Editing an antibody Fv against a Lecanorineae MIT domain-containing protein

The starting design is an antibody Fv set against a largely helical site on an MIT domain-containing protein from Lecanorineae.

Target: MASLIYDSRKEILSEALHKAENAVFFDDRGNYADAIRAYGSSCALLGQVMRTTLKSVDRATVETIRTSYIKRIYELQGSLGPMSPRF

Starting design: VH: EVQLVESGGGLVQPGGSLRLSCAASGFTFSTYNMNWVRQAPGKGLEWVSYINTFSPIIYYADSVKGRFTISRDNAKNSLYLQMNSLRAEDTAVYYCARLDRPSPKKKHPPGLHYWGQGTLVTVSS VL: DIVMTQSPLSLPVTPGEPASISCRSSQSLLFDSGRSFLDWYLQKPGQSPQLLIYLVSNRASGVPDRFSGSGSGTDFTLKISRVEAEDVGVYYCMQDLKHRTFGQGTRLEIK

Predicted structure:
Amino acid sequence: MASLIYDSRKEILSEALHKAENAVFFDDRGNYADAIRAYGSSCALLGQVMRTTLKSVDRATVETIRTSYIKRIYELQGSLGPMSPRF
Amino acid sequence: EVQLVESGGGLVQPGGSLRLSCAASGFTFSTYNMNWVRQAPGKGLEWVSYINTFSPIIYYADSVKGRFTISRDNAKNSLYLQMNSLRAEDTAVYYCARLDRPSPKKKHPPGLHYWGQGTLVTVSS
Amino acid sequence: DIVMTQSPLSLPVTPGEPASISCRSSQSLLFDSGRSFLDWYLQKPGQSPQLLIYLVSNRASGVPDRFSGSGSGTDFTLKISRVEAEDVGVYYCMQDLKHRTFGQGTRLEIK
């Protein structure tokens, strides 16, 4: 049971990192729709990790990262109003 | 006025360590991705490393992976490059450069728009 | 790694004449249907590099219209319609698709 849970968390963290790399790739190149989607996917996966038992340092690290992605999503969404350029 | 000022270069023996700093001013440092680029004497430009604003996304050139560590302190408007296990081929002028992204509110071209003056690192016996 | 290959590496030019610099990538730089992530930089003697052209063909602020870029995918060209003395320096192409890699540089000189 613990080994299976640990394996799932490792896979979830790996996928969350992959989504974050895609998000940053799109964000850096002005593809904000795909960036928002990828940040959101990463946040969802990090949320799953946060529902597991973590050391306090690891939990703080994951929460800080997740919070920064959520903040970026809102910045990108708020900046894509009717007057903003589309890419 | 956007300014980037590198410091910490100098003479160091092979196998030694050195820490470069880049002081940023004239813009909101915490919202920009940052890069280190180097140029060996008489040679071309080589990208070294990238760091995202707040995320753990960091990239290195293969030539420096495992030996160099990029970091930033957004409260101090500063970018750093810790260089360990230095080799003669690391001898170069090191530039910090700001990566500009397209602005959602304004058209702003992507690219390395602002560069510092560079700091020389010499790795020699 | 995406390898960027420039030619020529040395380009002596008579003032007032055109110049052309080629840059080829080992992989396609197309990101979407319309954009290739290829930039050009100029390093004048004794100076830091400066952005010249971004996204293949767009001039950076303050760059004269005698500079133009073209190309797509793997094959790119920088042209200067009439070379002036202040154009002396080393020109680098850079791909911005997978990490960042520069070409070897093309040294433009007045003959």

Numbering runs sequentially along each chain; binder residues carry VH or VL, and all others are the target's. CDR-H2 lies across A20, V24, I65 and S68, while VH N33 and VH Y50 hydrogen-bond to D28. CDR-H3 reaches D27 and Y32, and the VL loops gather around F25, F26 and R29.

All structures and binding outcomes here are computed, not measured in the lab. Each variant is compared with the parent, the best design so far.

1. With VH L99F and VL R35S, computed binding is about level with the parent's. In CDR-H3, phenylalanine packs against D28, which leucine only grazed; in CDR-L1, serine gives up arginine's hydrogen bond to the R29 backbone. The changes may be minor or may cancel, and the parent stays.

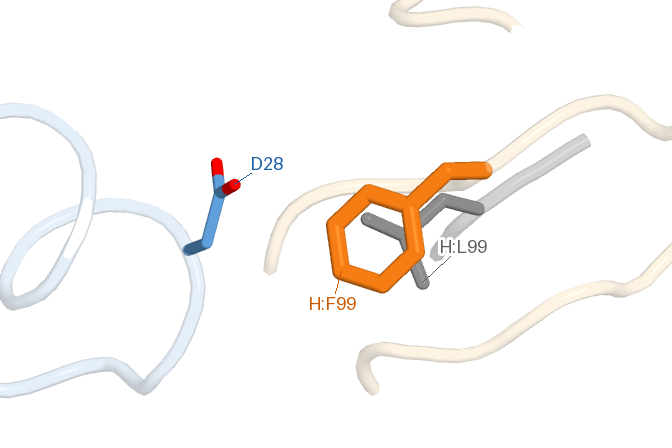
VH L99F beside target D28, with the old side chain gray, the new one orange and target residues blue. Only one of the repeated predictions is pictured each time, with dashes for its possible hydrogen bonds; only those that persist from model to model count as bonds in the text.

2. Introducing VH Y50W and VH K107R is predicted to lower binding. Tryptophan still covers V24 but lacks tyrosine's hydrogen bond to D28, and neither residue at VH 107 holds a steady contact. VH N52 also leaves V24, and VL L97 leaves F25, so the larger ring may crowd its neighbours.

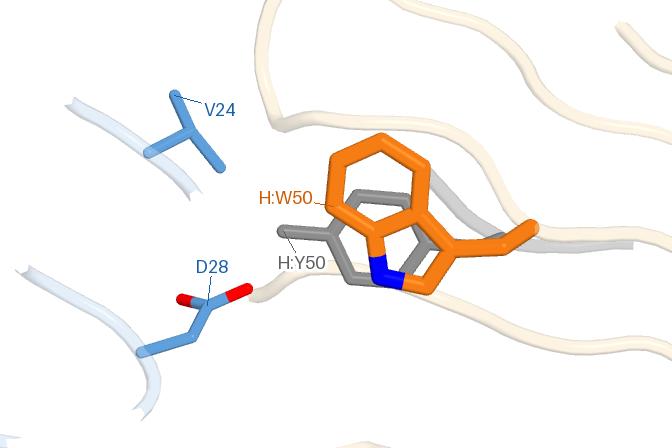
VH Y50W with target V24 and D28.

3. If the binder acquires VH T31S and VH I57V, the complex is expected to be more stable. VH 31 has no steady contact either way. Valine keeps isoleucine's packing on A20 and E21 and adds V24, perhaps because a shorter side chain seats better against this helix. Both edits carry forward.

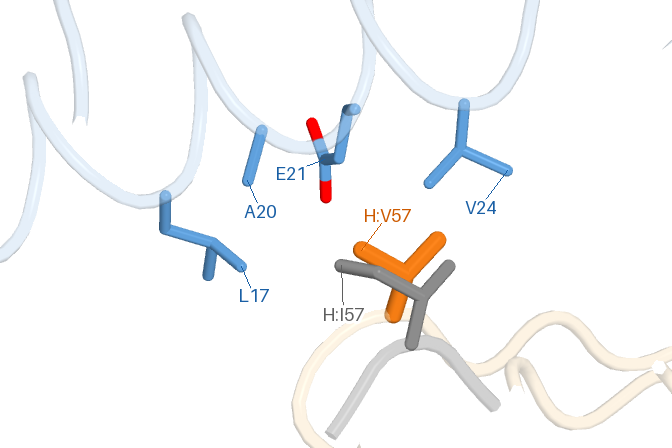
VH I57V with target L17, A20, E21 and V24.

4. For VH P110L with VL S33N, modelled engagement of the target strengthens. Leucine loses proline's faint touch on D28, while asparagine's longer polar side chain hydrogen-bonds to the R29 backbone, where serine had no steady contact. VH R101 also gains a salt bridge to D28. Either new bond could help, and both edits are kept.

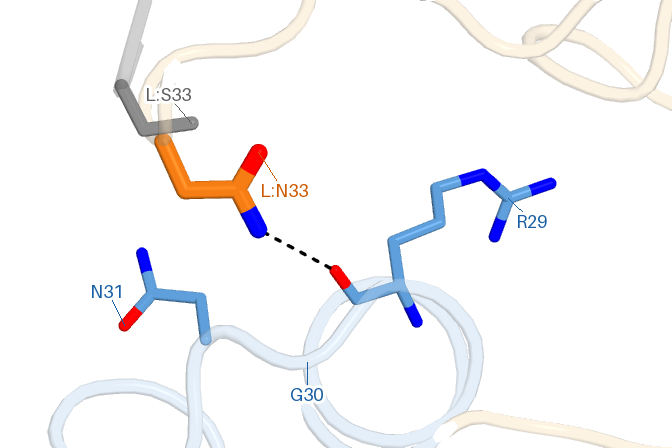
VL S33N with target R29, G30 and N31.

5. The variant with VH L99R and VL R100A is predicted to bind worse. Alanine removes a positive charge near R29, but the new arginine puts one back. It also forms a salt bridge to D28 as VH R101 loses its own, so the apparent gain may be only an exchange.

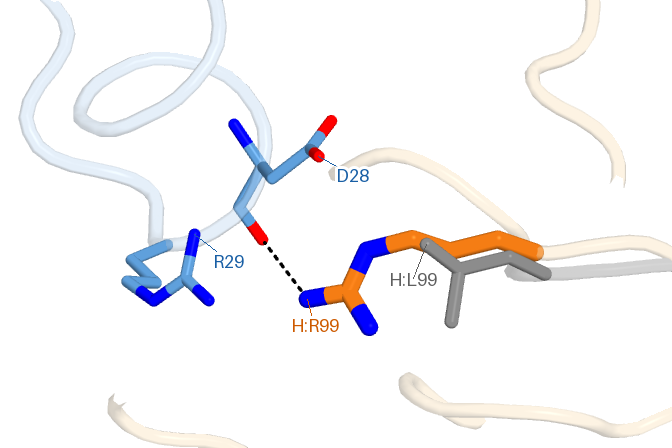
VH L99R with target D28 and R29.

6. The predicted effect of VH Y50F and VL R100I is close to neutral, so the parent stays. Phenylalanine keeps the packing on V24 without the hydrogen bond to D28, and isoleucine removes the like charge near R29. Unless these offset each other, tyrosine's ring seems to matter more than its hydroxyl.

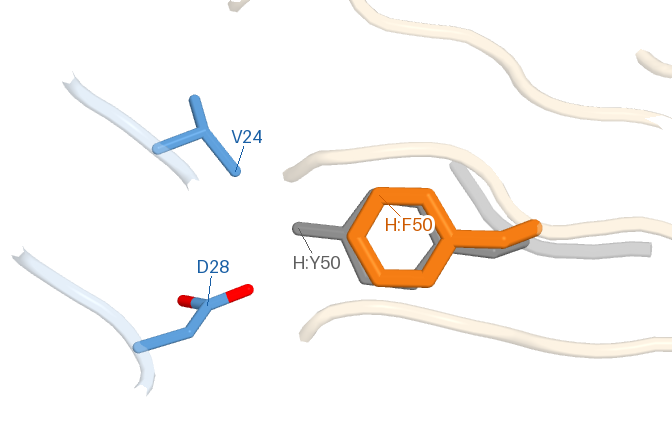
VH Y50F with target V24 and D28.

7. With VH P56V and VH P102D, computed binding improves. Valine packs on I65 as proline did. Aspartate trades proline's packing along D28 to G30 for a side-chain hydrogen bond to Y32 and a backbone one to R72, and VH K107 now bonds to Y32 too. This polar network plausibly outweighs the lost salt bridge between VH R101 and D28. Both edits join the parent.

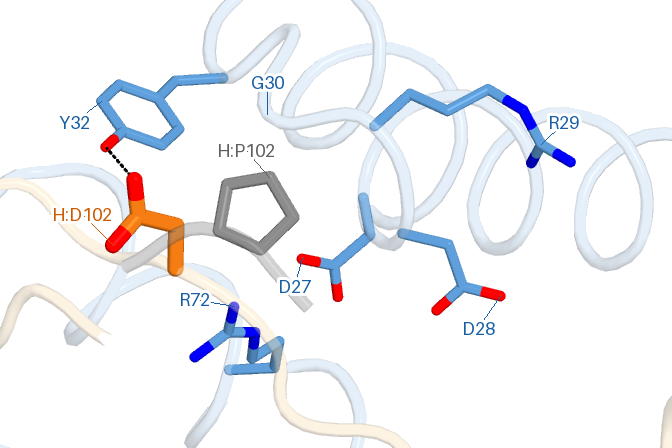
VH P102D with target D27 to G30, Y32 and R72.

8. Introducing VH S31N and VH D102G is predicted to lower binding sharply. VH 31 only brushes K71, before and after. Glycine makes backbone hydrogen bonds to Y32 and R72, but aspartate's side-chain bond to Y32 goes, as does that of VH K107. The carboxylate may help organize this loop.

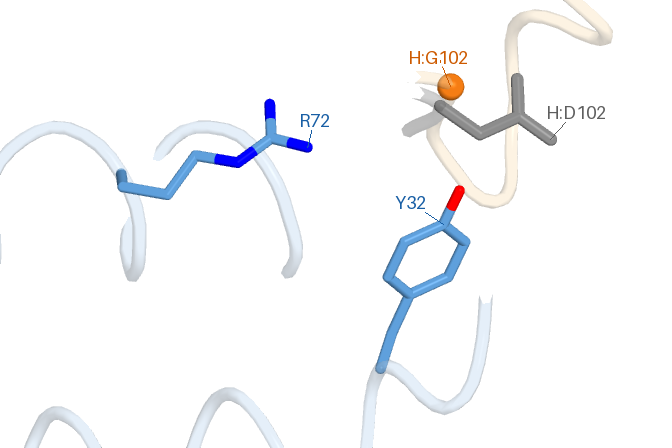
VH D102G with target Y32 and R72.

9. Given VH N33R and VL D32S, the complex is expected to be much less stable. Arginine replaces a hydrogen bond to D28 with a salt bridge, but VH N52 slips off V24 and VH V57 off A20, suggesting that its bulk disturbs CDR-H2. Serine loses aspartate's hydrogen bond to N31, along with the like charge near D34.

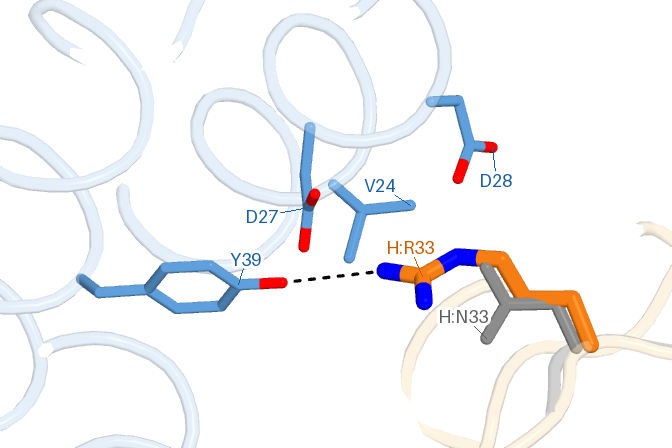
VH N33R with target V24, D27, D28 and Y39.

10. When VH N33R is paired with VH F54I, modelled engagement weakens. Arginine now bridges to both D27 and D28, while isoleucine packs on S68 and Y69 instead of phenylalanine's T64 and S68. VH N52 again leaves V24, and CDR-H3 loses contacts with R72. Charge pairing apparently cannot make up for the altered fit.

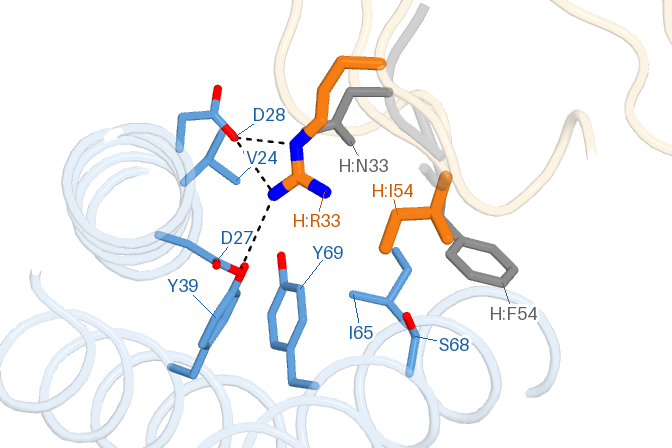
VH F54I and VH N33R with target V24, D27, D28, Y39, I65, S68 and Y69.

11. The variant with VL F37V and VL D96G is predicted to bind worse. Valine still packs on R29, glycine keeps the backbone hydrogen bond to it, and VH Y50 loses V24. These contacts explain little, though a ring and a negative charge are both natural partners for arginine.

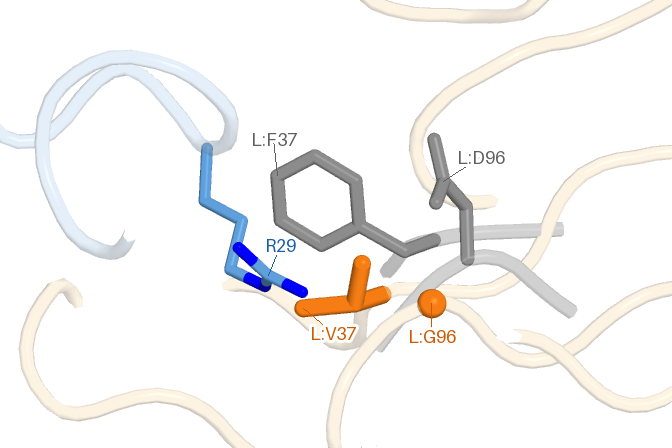
VL D96G and VL F37V with target R29.

12. The predicted effect of VH D102P and VL R35F is a large loss of binding. Proline packs on D28, G30 and Y32 but forfeits aspartate's hydrogen bonds, and VH K107 again releases Y32. Phenylalanine drops the bond to the R29 backbone. Since serine at VL 35 was tolerated earlier, the disrupted Y32 network is a likely contributor.

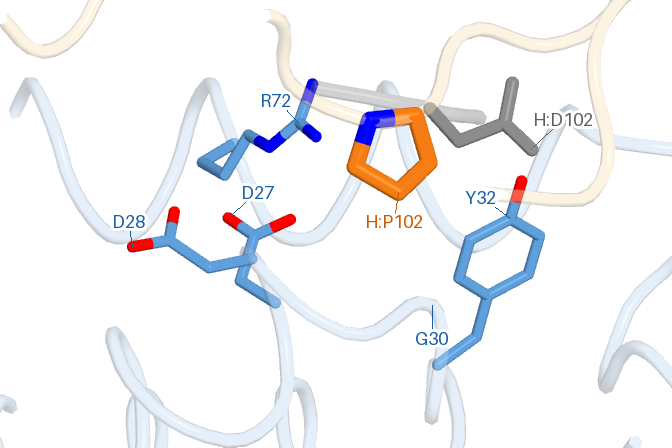
VH D102P with target D27, D28, G30, Y32 and R72.

13. With VH Y50S and VH N52L, computed binding falls steeply. Leucine touches V24 as asparagine did, but serine loses tyrosine's hold on both V24 and D28. Removing the ring probably leaves a gap that a small polar side chain cannot fill.

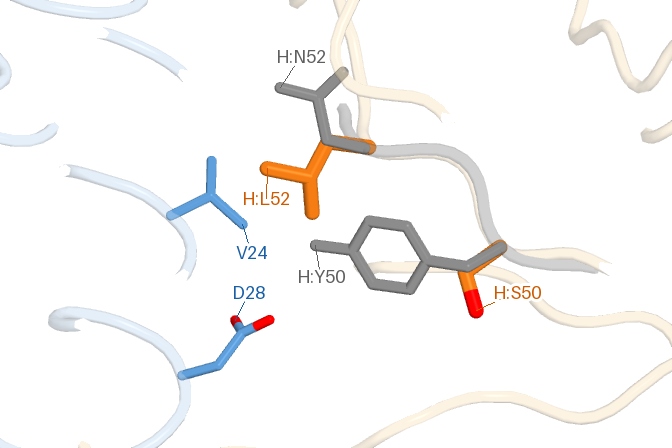
VH Y50S and VH N52L with target V24 and D28.

14. Introducing VH Y50H and VH Y59L is predicted to lower binding greatly. Histidine, smaller and more polar than tyrosine, leaves V24 and hardly reaches D28, while leucine loses a faint contact with E21. The binder also adopts a different pose, which makes the cause hard to locate.

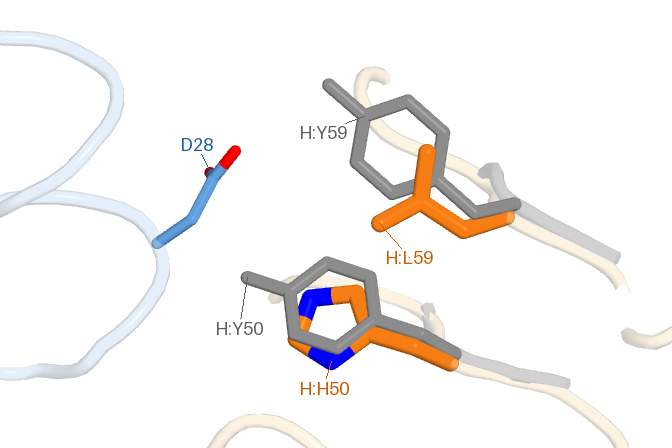
VH Y50H and VH Y59L near target D28, with the old binder laid onto the new pose.

15. If the binder acquires VL D32L and VL K98Y, the complex is expected to be about as stable as before, and the parent stays. Leucine sheds both the hydrogen bond to N31 and the like charge near D34. Tyrosine packs on F25, where lysine merely skimmed R29, but VL D96 loses its backbone bond to R29. Gains and losses may balance.

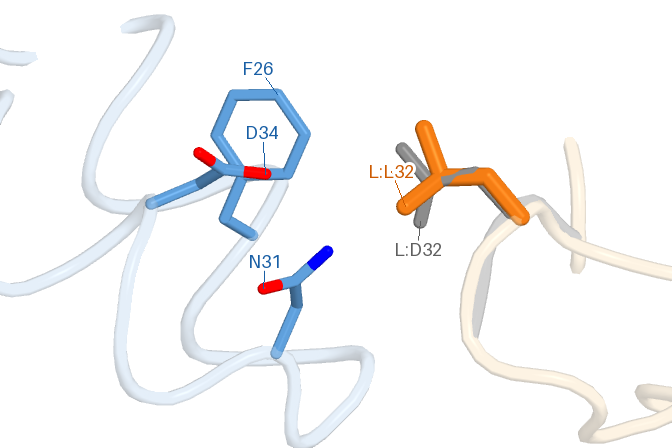
VL D32L with target F26, N31 and D34.

16. For VH S31H with VL F31V, modelled engagement drops sharply. Histidine, like serine, only grazes K71. Valine loses all of phenylalanine's packing on F25, F26 and R29, and contacts of VH Y50 and VH P104 loosen too. That suggests the ring helps anchor the whole binder.

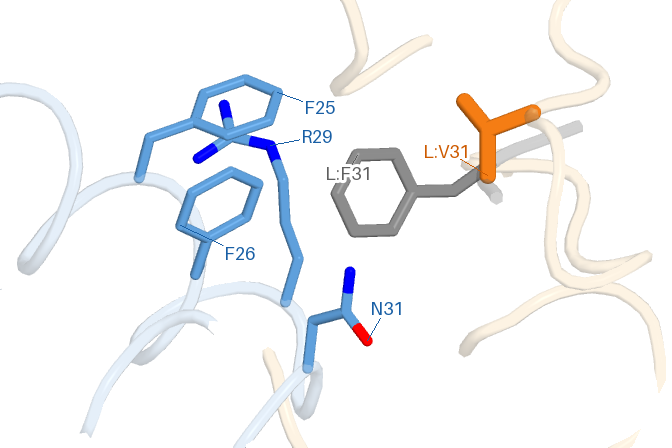
VL F31V with target F25, F26, R29 and N31.

The best design overall is variant 7, carrying VH T31S, P56V, I57V and P102D, VH P110L and VL S33N. Its interface is modelled with confidence, and its predicted binding is far better than the starting design's.

Final design: VH: EVQLVESGGGLVQPGGSLRLSCAASGFTFSSYNMNWVRQAPGKGLEWVSYINTFSVVIYYADSVKGRFTISRDNAKNSLYLQMNSLRAEDTAVYYCARLDRDSPKKKHPLGLHYWGQGTLVTVSS VL: DIVMTQSPLSLPVTPGEPASISCRSSQSLLFDNGRSFLDWYLQKPGQSPQLLIYLVSNRASGVPDRFSGSGSGTDFTLKISRVEAEDVGVYYCMQDLKHRTFGQGTRLEIK

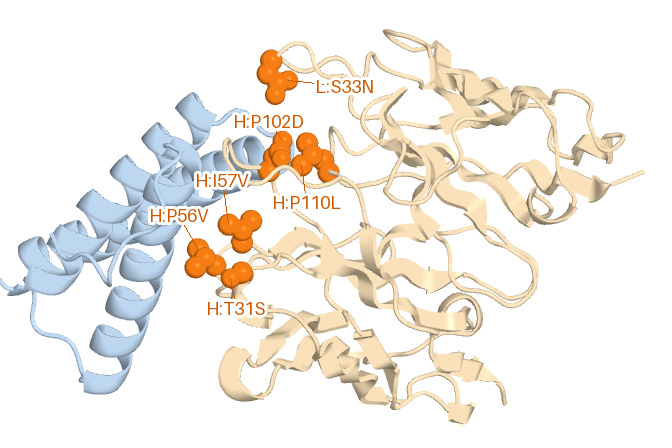
The final complex, with the target pale blue, the binder pale orange and side chains that differ from the start as orange spheres.

Because the edits came in pairs, what this target wants from any one position is an inference. The predictions favor aromatic packing in two places: tyrosine or phenylalanine at VH 50 over V24, and phenylalanine at VL 31 against F25, F26 and R29. Compact valines at VH 56 and VH 57 suit I65 and the A20 to V24 helix face.

At the polar positions, they favor aspartate at VH 102 with VH K107 around Y32, asparagine at VH 33 for D28, and asparagine at VL 33 for the R29 backbone, with VL F37 and VL D96 left beside R29. They disfavor shrinking the anchoring rings, tryptophan at VH 50, and arginine at VH 33 or VH 99, where new salt bridges to D28 come with contacts lost elsewhere.